An aspartate in a loop of the bacterial transcriptional regulator MraZ marks this binding site: it takes two backbone hydrogen bonds from a 74-residue, three-helix minibinder.

Target sequence: MGNKSNPFPNSFIGEFRYTVDNRGRTNFPAPFRHALSEAAKDRLVIARGLDDCLLVFPRDVWEKHEIEFNYTPYSQKNLRLIQRHLYYGARETGFDGQGRITIPERLQQYAKIGAEALIVGAGDRVEIWNPDVYEKYIGESTESVETILEEYLTRLPGRPAHLPDSLTGNGRERTTD

Starting binder: DDDEERKEVVRLVRQMLRELAEEVREDFGDELAEIADLLEEIADRSKNGEAMFLLYMKFAREYERKKAEKEAAS

The two are predicted to dock like this:
Amino acid sequence: MGNKSNPFPNSFIGEFRYTVDNRGRTNFPAPFRHALSEAAKDRLVIARGLDDCLLVFPRDVWEKHEIEFNYTPYSQKNLRLIQRHLYYGARETGFDGQGRITIPERLQQYAKIGAEALIVGAGDRVEIWNPDVYEKYIGESTESVETILEEYLTRLPGRPAHLPDSLTGNGRERTTD
Amino acid sequence: DDDEERKEVVRLVRQMLRELAEEVREDFGDELAEIADLLEEIADRSKNGEAMFLLYMKFAREYERKKAEKEAAS
């Protein structure tokens, strides 16, 4: 069993570039397949991203999002609309005999996938990008606000990643000797 | 159109961040003013829709926790 000894199932790291054939089939990185939890049972859900990309969830991770959506308070209607965006056109898929996945044509059009796809690990999900679109996206993500946002997303739960307290009293260099 | 639909969804994420900032200011005032300012700055400037959405989810959960603690202490 490929994931029996993996202490961090559904954790995806890395970038891989593959061709996409005329039926929408593309390779899926072997390290990502090996990282799937046993609960995913080699099943994936491909959905529309919130950027110009596709999101690929292990089936068990997708189920957690379905549960979370079902318990989202009614007062958060915009959150429900965003979650419905993810469900529209979402498609369950698995691996063929060659370890390939199929990207549905409507999702290829959504993410502007042509003859090549970049497959990127993004925590508990995978992203599929047009490589040129991804290059532009990464350039934008290095701006200062994007750096702060990324730092917040990587910090421990329950602790805001705003300016550290150690900087509040250190707004000017002191003259010392 | 897929591009327009995506842009509308991202606009909703920005709106959610701004609304959360407003609620944080209303409920916690100066105590969390820096957090509210951060949420607004990200909503105004970020180009990263997925990251904004994940940030919203994280801060909304923490906001609800702090709000419940405040109500339990009263």
């Amino acid at each position: 069993m490929g994931n029996k000894s993996n202490p961090f199932p559904n954790s995806f790291i890395g970038e891989f570039r593959y061709t996409v054939d005329n039926r929408g089939r593309t390779n899926f990185p072997a390290p990502f397949r090996h990282a799937l939890s046993e609960a995913a049972k080699d099943r994936l859900v491909i959905a529309r991203g919130l950027d110009d990309c596709l999101l690929v969830f292990p089936r068990d991770v997708w189920e957690k999002h379905e549960i979370e959506f079902n318990y989202t308070p009614y007062s958060q209607k915009n959150l429900r609309l965003i979650q419905r965006h993810l469900y529209y056109g979402a498609r369950e898929t698995g691996f063929d005999g060659q370890g390939r996945i199929t990207i549905p044509e409507r999702l290829q059009q959504y993410a502007k996938i042509g003859a090549e796809a970049l497959i990127v690990g993004a925590g508990d999900r995978v992203e599929i990008w047009n490589p040129d679109v991804y290059e532009k996206y990464i350039g934008e993500s290095t701006e200062s606000v994007e750096t702060i946002l990324e730092e917040y997303l990587t910090r421990l739960p329950g602790r805001p990643a705003h300016l550290p307290d150690s900087l509040t009293g250190n707004g000017r260099e002191r003259t010392t000797d | 159109d897929d591009d327009e639909e995506r842009k509308e969804v991202v606009r909703l994420v920005r709106q959610m961040l701004r609304e959360l900032a407003e609620e944080v200011r209303e409920d916690f005032g100066d105590e969390l003013a820096e957090i509210a300012d951060l949420l607004e700055e990200i909503a105004d400037r970020s180009k990263n829709g997925e990251a904004m959405f994940l940030l919203y989810m994280k801060f909304a959960r923490e906001y609800e926790r702090k709000k419940a603690e405040k109500e339990a202490a009263s």

All structures and outcomes here are computed predictions, untested by experiment.

The aspartate, target Asp51, meets the start of binder helix 3. Binder helix 1 lies against target Leu81, Ile82 and His85, while helix 2 rests on target Val145, Leu149 and Tyr152. Each variant is compared with its parent, the best design so far.

## Variant 1

According to the prediction, V13I, S46H and F59Y make the binder no better or worse at holding the target. Binder His46 exchanges a hydrogen bond to target Glu146 for one to Tyr152, and the other two side chains reach target Leu50 and Leu156. The pose shifts and helix 2 loses packing on target Val145 and Leu149, perhaps cancelling the gains. The parent stays.

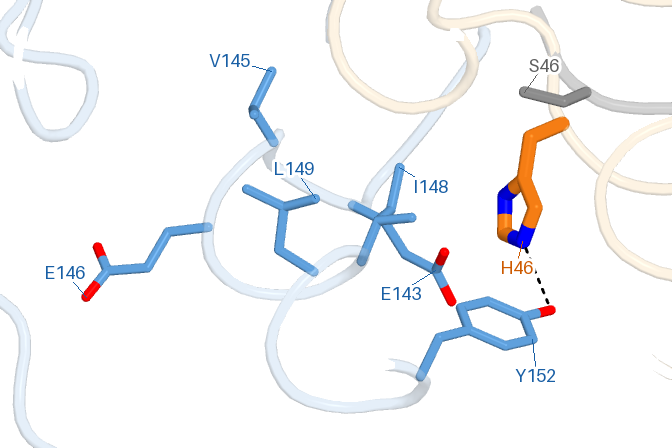
S46H near target Glu146, Ile148 and Tyr152, with the old side chain gray, the new orange and the target blue. Throughout, dashed lines are the polar contacts of just the one model drawn; some don't hold up in repeat predictions, and the text doesn't count them.

## Variant 2

Once I35A and K47R are made, the predicted interaction is preserved as in the parent. Binder Arg47 adds a salt bridge to target Glu140 without evident benefit, and position 35 only grazes target Tyr152 with either side chain. Neither substitution is kept.

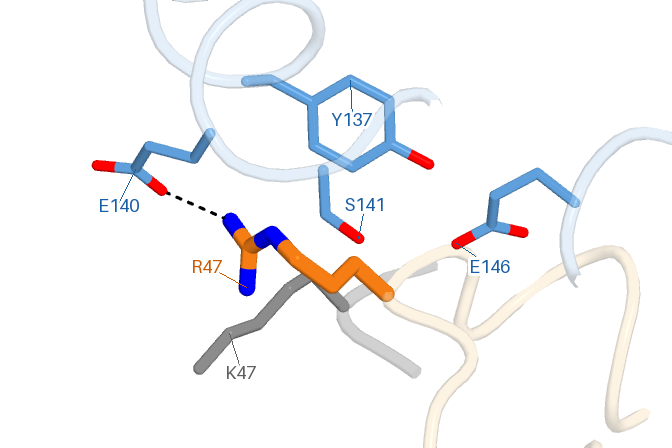
K47R beside target Glu140 and Glu146.

## Variant 3

Following R6K, V9E, L38Q and K58Q, the binder is predicted to bind far more weakly. No reliable pose emerges, so only the parent offers clues. There, binder Val9 covers target Ile82 and His85, and binder Leu38 covers target Tyr152. Polar replacements plausibly suit these surfaces poorly, and the set is dropped.

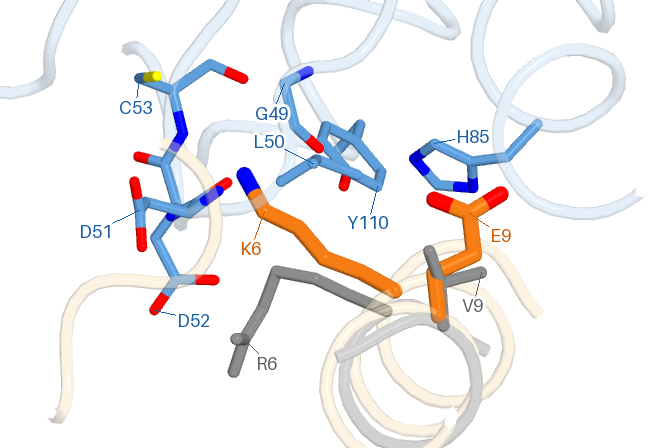
R6K and V9E, overlaid on the parent's pose, near target Asp52, His85 and Tyr110.

## Variant 4

Predicted affinity after E23K, G49A, L54E and R61N is improved. Binder Ala49 keeps the backbone bond to target Asp51 and adds a methyl group against Leu50. Binder Glu54 forms a salt bridge with target Arg125, which leucine scarcely reached. These gains may outweigh the salt bridge lost between binder position 61 and target Glu68, although the pose also moves. Binder Lys23 makes no lasting contact. All four carry forward.

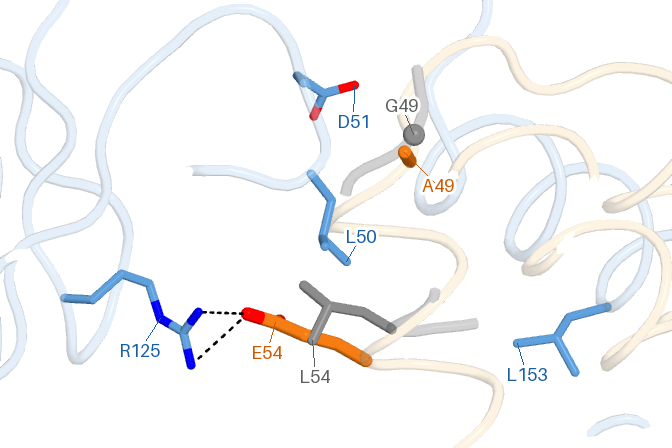
G49A and L54E with target Leu50, Asp51 and Arg125.

## Variant 5

According to the prediction, V9I and N48H make the binder better at holding the target. One carbon larger than valine, binder Ile9 reaches target Ile82 as well as Leu50 and His85. Binder His48 stays on target Tyr137, adding contact with Ser144 and a hydrogen bond to Glu140. Either could contribute, and this becomes the parent.

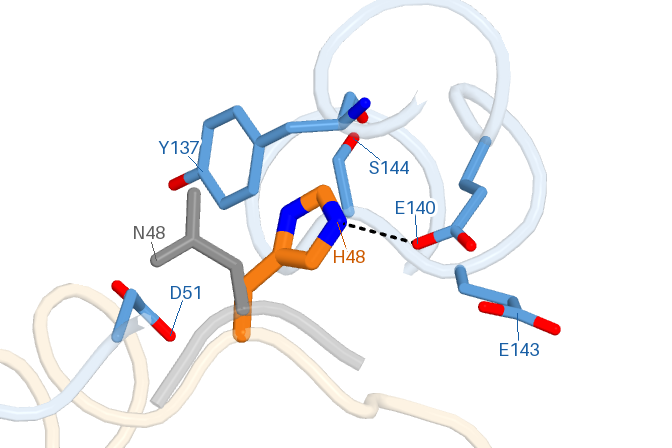
N48H among target Tyr137, Glu140 and Ser144.

## Variant 6

Once I9V, H48N, A49G and E54L are made, the modelled interaction is severely undermined. These reversions shift the pose, remove the packing of binder positions 9 and 49 on target Leu50, and break the bridge from position 54 to target Arg125. The result supports the parent's four residues as a group, and they stay.

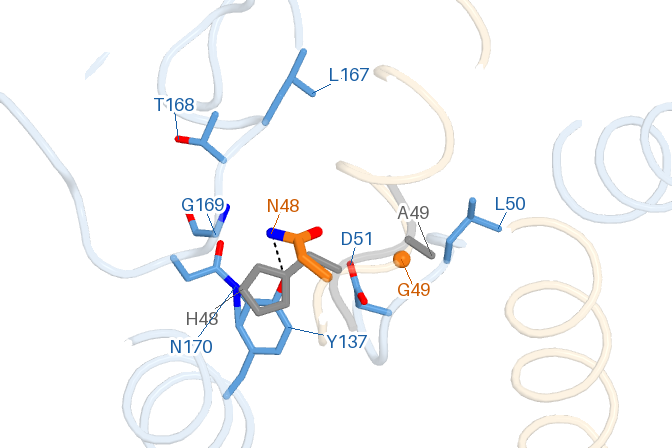
H48N and A49G near target Leu50, Asp51 and Tyr137.

## Variant 7

Following R6H, K47Y, K58Q and A60T, the binder is expected to bind more weakly. Binder Arg6 and Lys47 pair with target Asp52 and Glu143 in the parent, and their largely neutral replacements lose both salt bridges. Binder Thr60 also gives up alanine's contact with target Tyr74. Any of these losses could matter, and the variant is set aside.

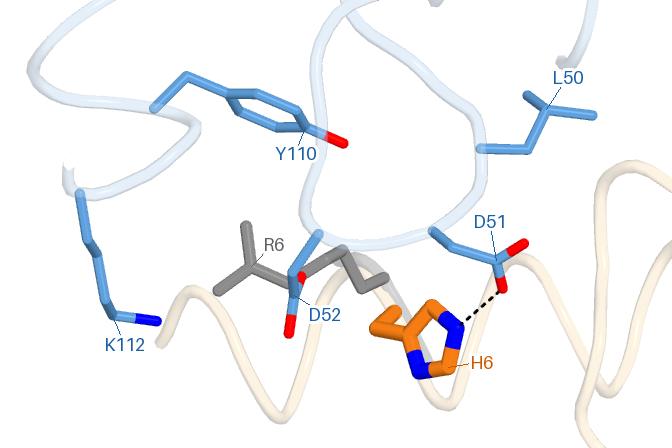
R6H beside target Asp51, Asp52 and Tyr110.

## Variant 8

Computed affinity after I9L, I42W and K47Y is greatly reduced. Binder Leu9 misses target Ile82, suggesting that branching matters as well as size. Binder Tyr47 forfeits the bridge to target Glu143. Binder Trp42 still touches target Val145 and Ile148, but its bulk may explain why neighbouring residues leave the latter. The parent stands.

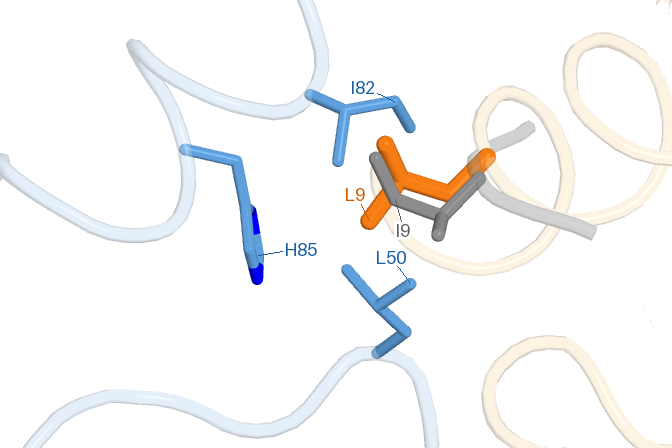
I9L with target Leu50, Ile82 and His85.

## Variant 9

According to the prediction, I42R makes the binder worse at holding the target. Binder Ile42 sits on the nonpolar target pair Val145 and Ile148. Arginine leaves the valine and bonds to the backbone of target Glu143 as the pose shifts. This patch seems to prefer a compact hydrophobic partner, and isoleucine stays.

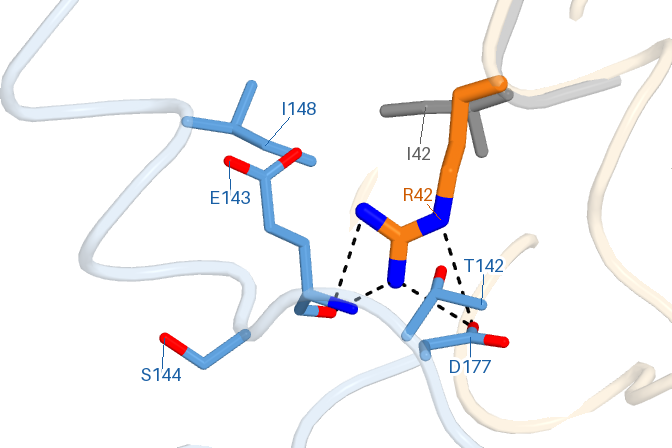
I42R near target Glu143 and Ile148, with the parent overlaid on the new pose.

## Variant 10

Once E50Q is made, the predicted interaction is strengthened. Binder Gln50 retains contact with target Leu50 and Asp51, and lies against Arg125 where glutamate formed a salt bridge. Since binder Glu54 already pairs with that arginine, a neutral amide may avoid the cost of burying a second charge. The substitution carries forward.

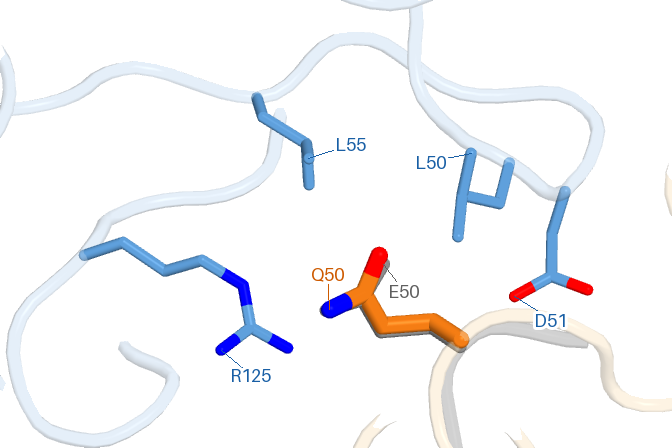
E50Q among target Leu50, Asp51 and Arg125.

## Variant 11

Following R6V, I42Q, K47H and H48I, the binder is predicted to bind much more weakly. Binder positions 6 and 47 lose their salt bridges to target Asp52 and Glu143, while Gln42 nearly abandons the hydrophobic patch. Binder Ile48 retains only target Tyr137. The pose moves, no single cause can be separated, and the parent remains.

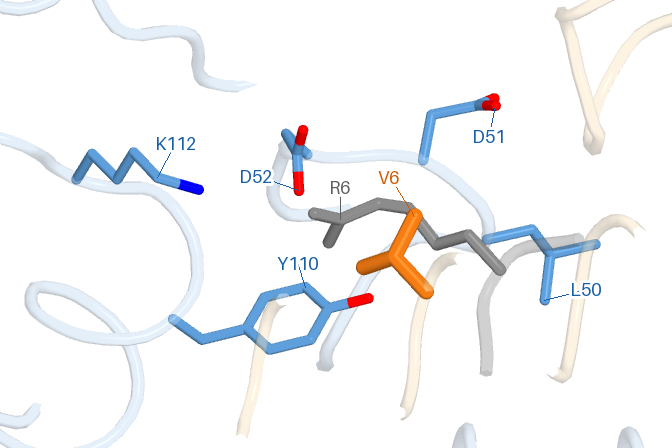
R6V beside target Asp51, Asp52 and Tyr110.

## Variant 12

Expected affinity after I35S, E41Y, K47Y and E54Y is sharply reduced. The three tyrosines touch target Arg155, Glu143 and Arg125, respectively, but each replaces a salt bridge. Binder Ser35 also loses isoleucine's packing on target His162 and Leu163. Aromatic contact apparently cannot repay these losses, and nothing is kept.

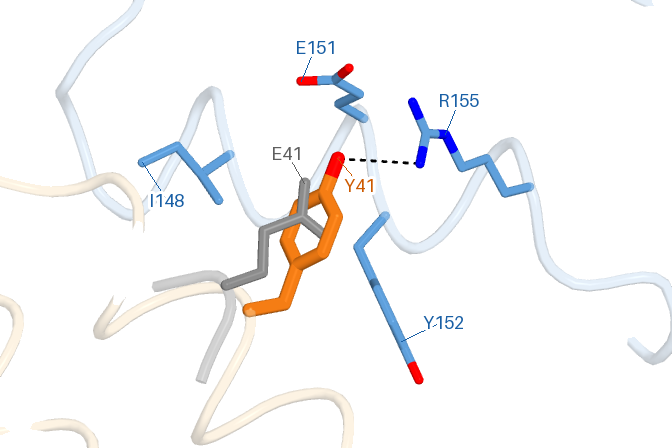
E41Y with target Ile148, Tyr152 and Arg155.

## Variant 13

According to the prediction, F53L, E64A and K66L give the binder a better hold on the target. Binder Leu53 keeps target Leu50 and Ile82 while trading Leu79 for Phe69. Binder Ala64 and Leu66 settle on target Pro73 and His162, where their charged predecessors had no stable contact. The broader nonpolar surface may explain the gain, and all three enter the parent.

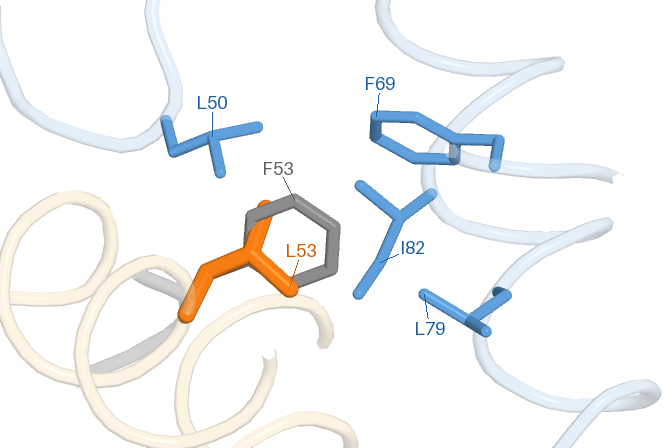
F53L among target Leu50, Phe69, Leu79 and Ile82.

## Variant 14

Once K23V is made, the modelled interaction remains about as in the parent. Binder Lys23 by now rests on target Tyr74, and valine does likewise, suggesting that this contact needs no charge. Lysine is retained.

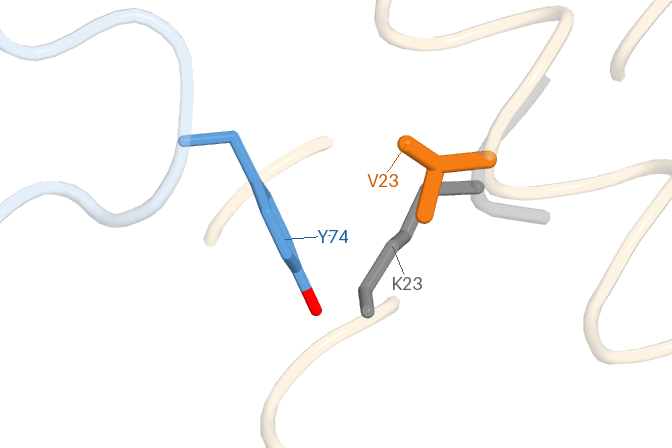
K23V beside target Tyr74.

## Variant 15

Following M16A, H48N and Y56L, predicted binding is far weaker. Alanine cannot replace binder Met16 across target Ser75, Asn78, Leu79 and Ile82. Binder Leu56 loses tyrosine's packing and its hydrogen bonds to the backbone of target Pro73 and Tyr74, and binder Asn48 only skims the surface. The smaller side chains probably leave the shifted interface underfilled, and none is adopted.

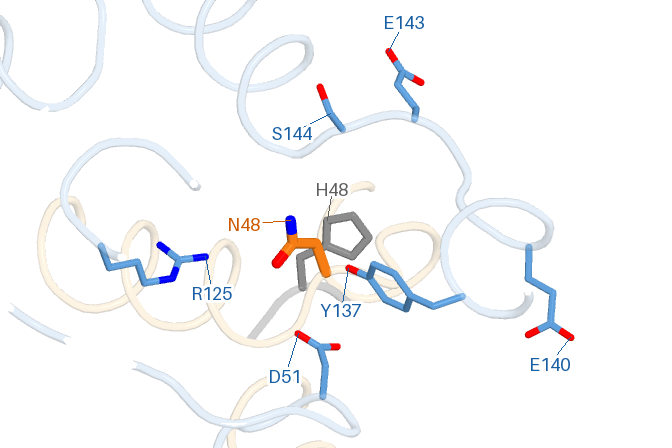
H48N near target Tyr137, Glu143 and Ser144.

## Variant 16

Predicted affinity after H48Q, Q50W and A51G is essentially unchanged. Binder Trp50 reaches a broad pocket that includes target Phe57, His65 and Leu86. However, binder Gln48 leaves target Tyr137 and Glu143, and binder Gly51 hardly meets target Val145. Gains and losses may balance, and the parent stays.

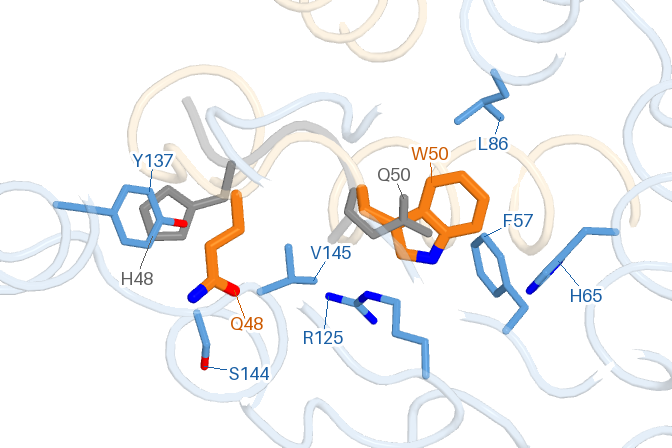
Q50W and H48Q with target Phe57, His65, Leu86, Tyr137 and Ser144.

## The resulting design

Variant 13 is the best overall, predicted to bind far better than the start. It carries V9I, E23K, N48H, G49A, E50Q, F53L, L54E, R61N, E64A and K66L.

Final binder: DDDEERKEIVRLVRQMLRELAEKVREDFGDELAEIADLLEEIADRSKHAQAMLELYMKFANEYARLKAEKEAAS

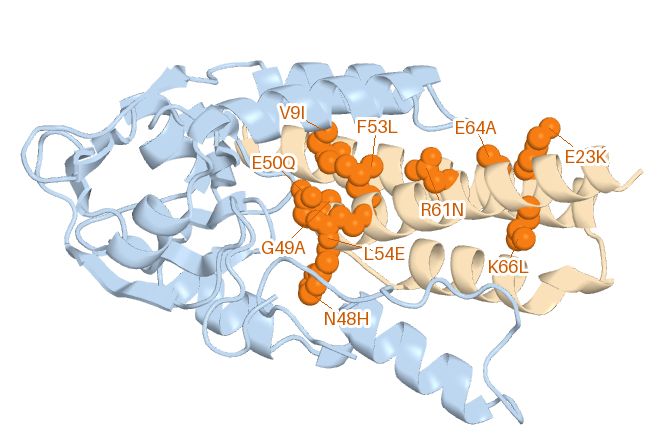
The final complex, with the target pale blue, the binder pale orange and the substituted side chains as orange spheres.

The predictions favor a fitted hydrophobic centre, with binder Ile9, Met16, Ala49 and Leu53 covering the surface around target Leu50 and Ile82, and binder Ile42 on target Val145 and Ile148. They also favor binder His48 against target Tyr137, binder Tyr56 bonded to the loop around target Pro73, and nonpolar residues at binder positions 64 and 66.

Charges appear most useful where each has its own partner: binder Arg6, Glu41, Lys47 and Glu54 pair with target Asp52, Arg155, Glu143 and Arg125, respectively. Single substitutions support glutamine over glutamate at binder position 50 and isoleucine over arginine at 42, whereas the other preferences are inferred from grouped changes. The predictions disfavor putting charge on the hydrophobic patches, shrinking binder positions 16 and 56, and trading those four salt bridges for uncharged contacts.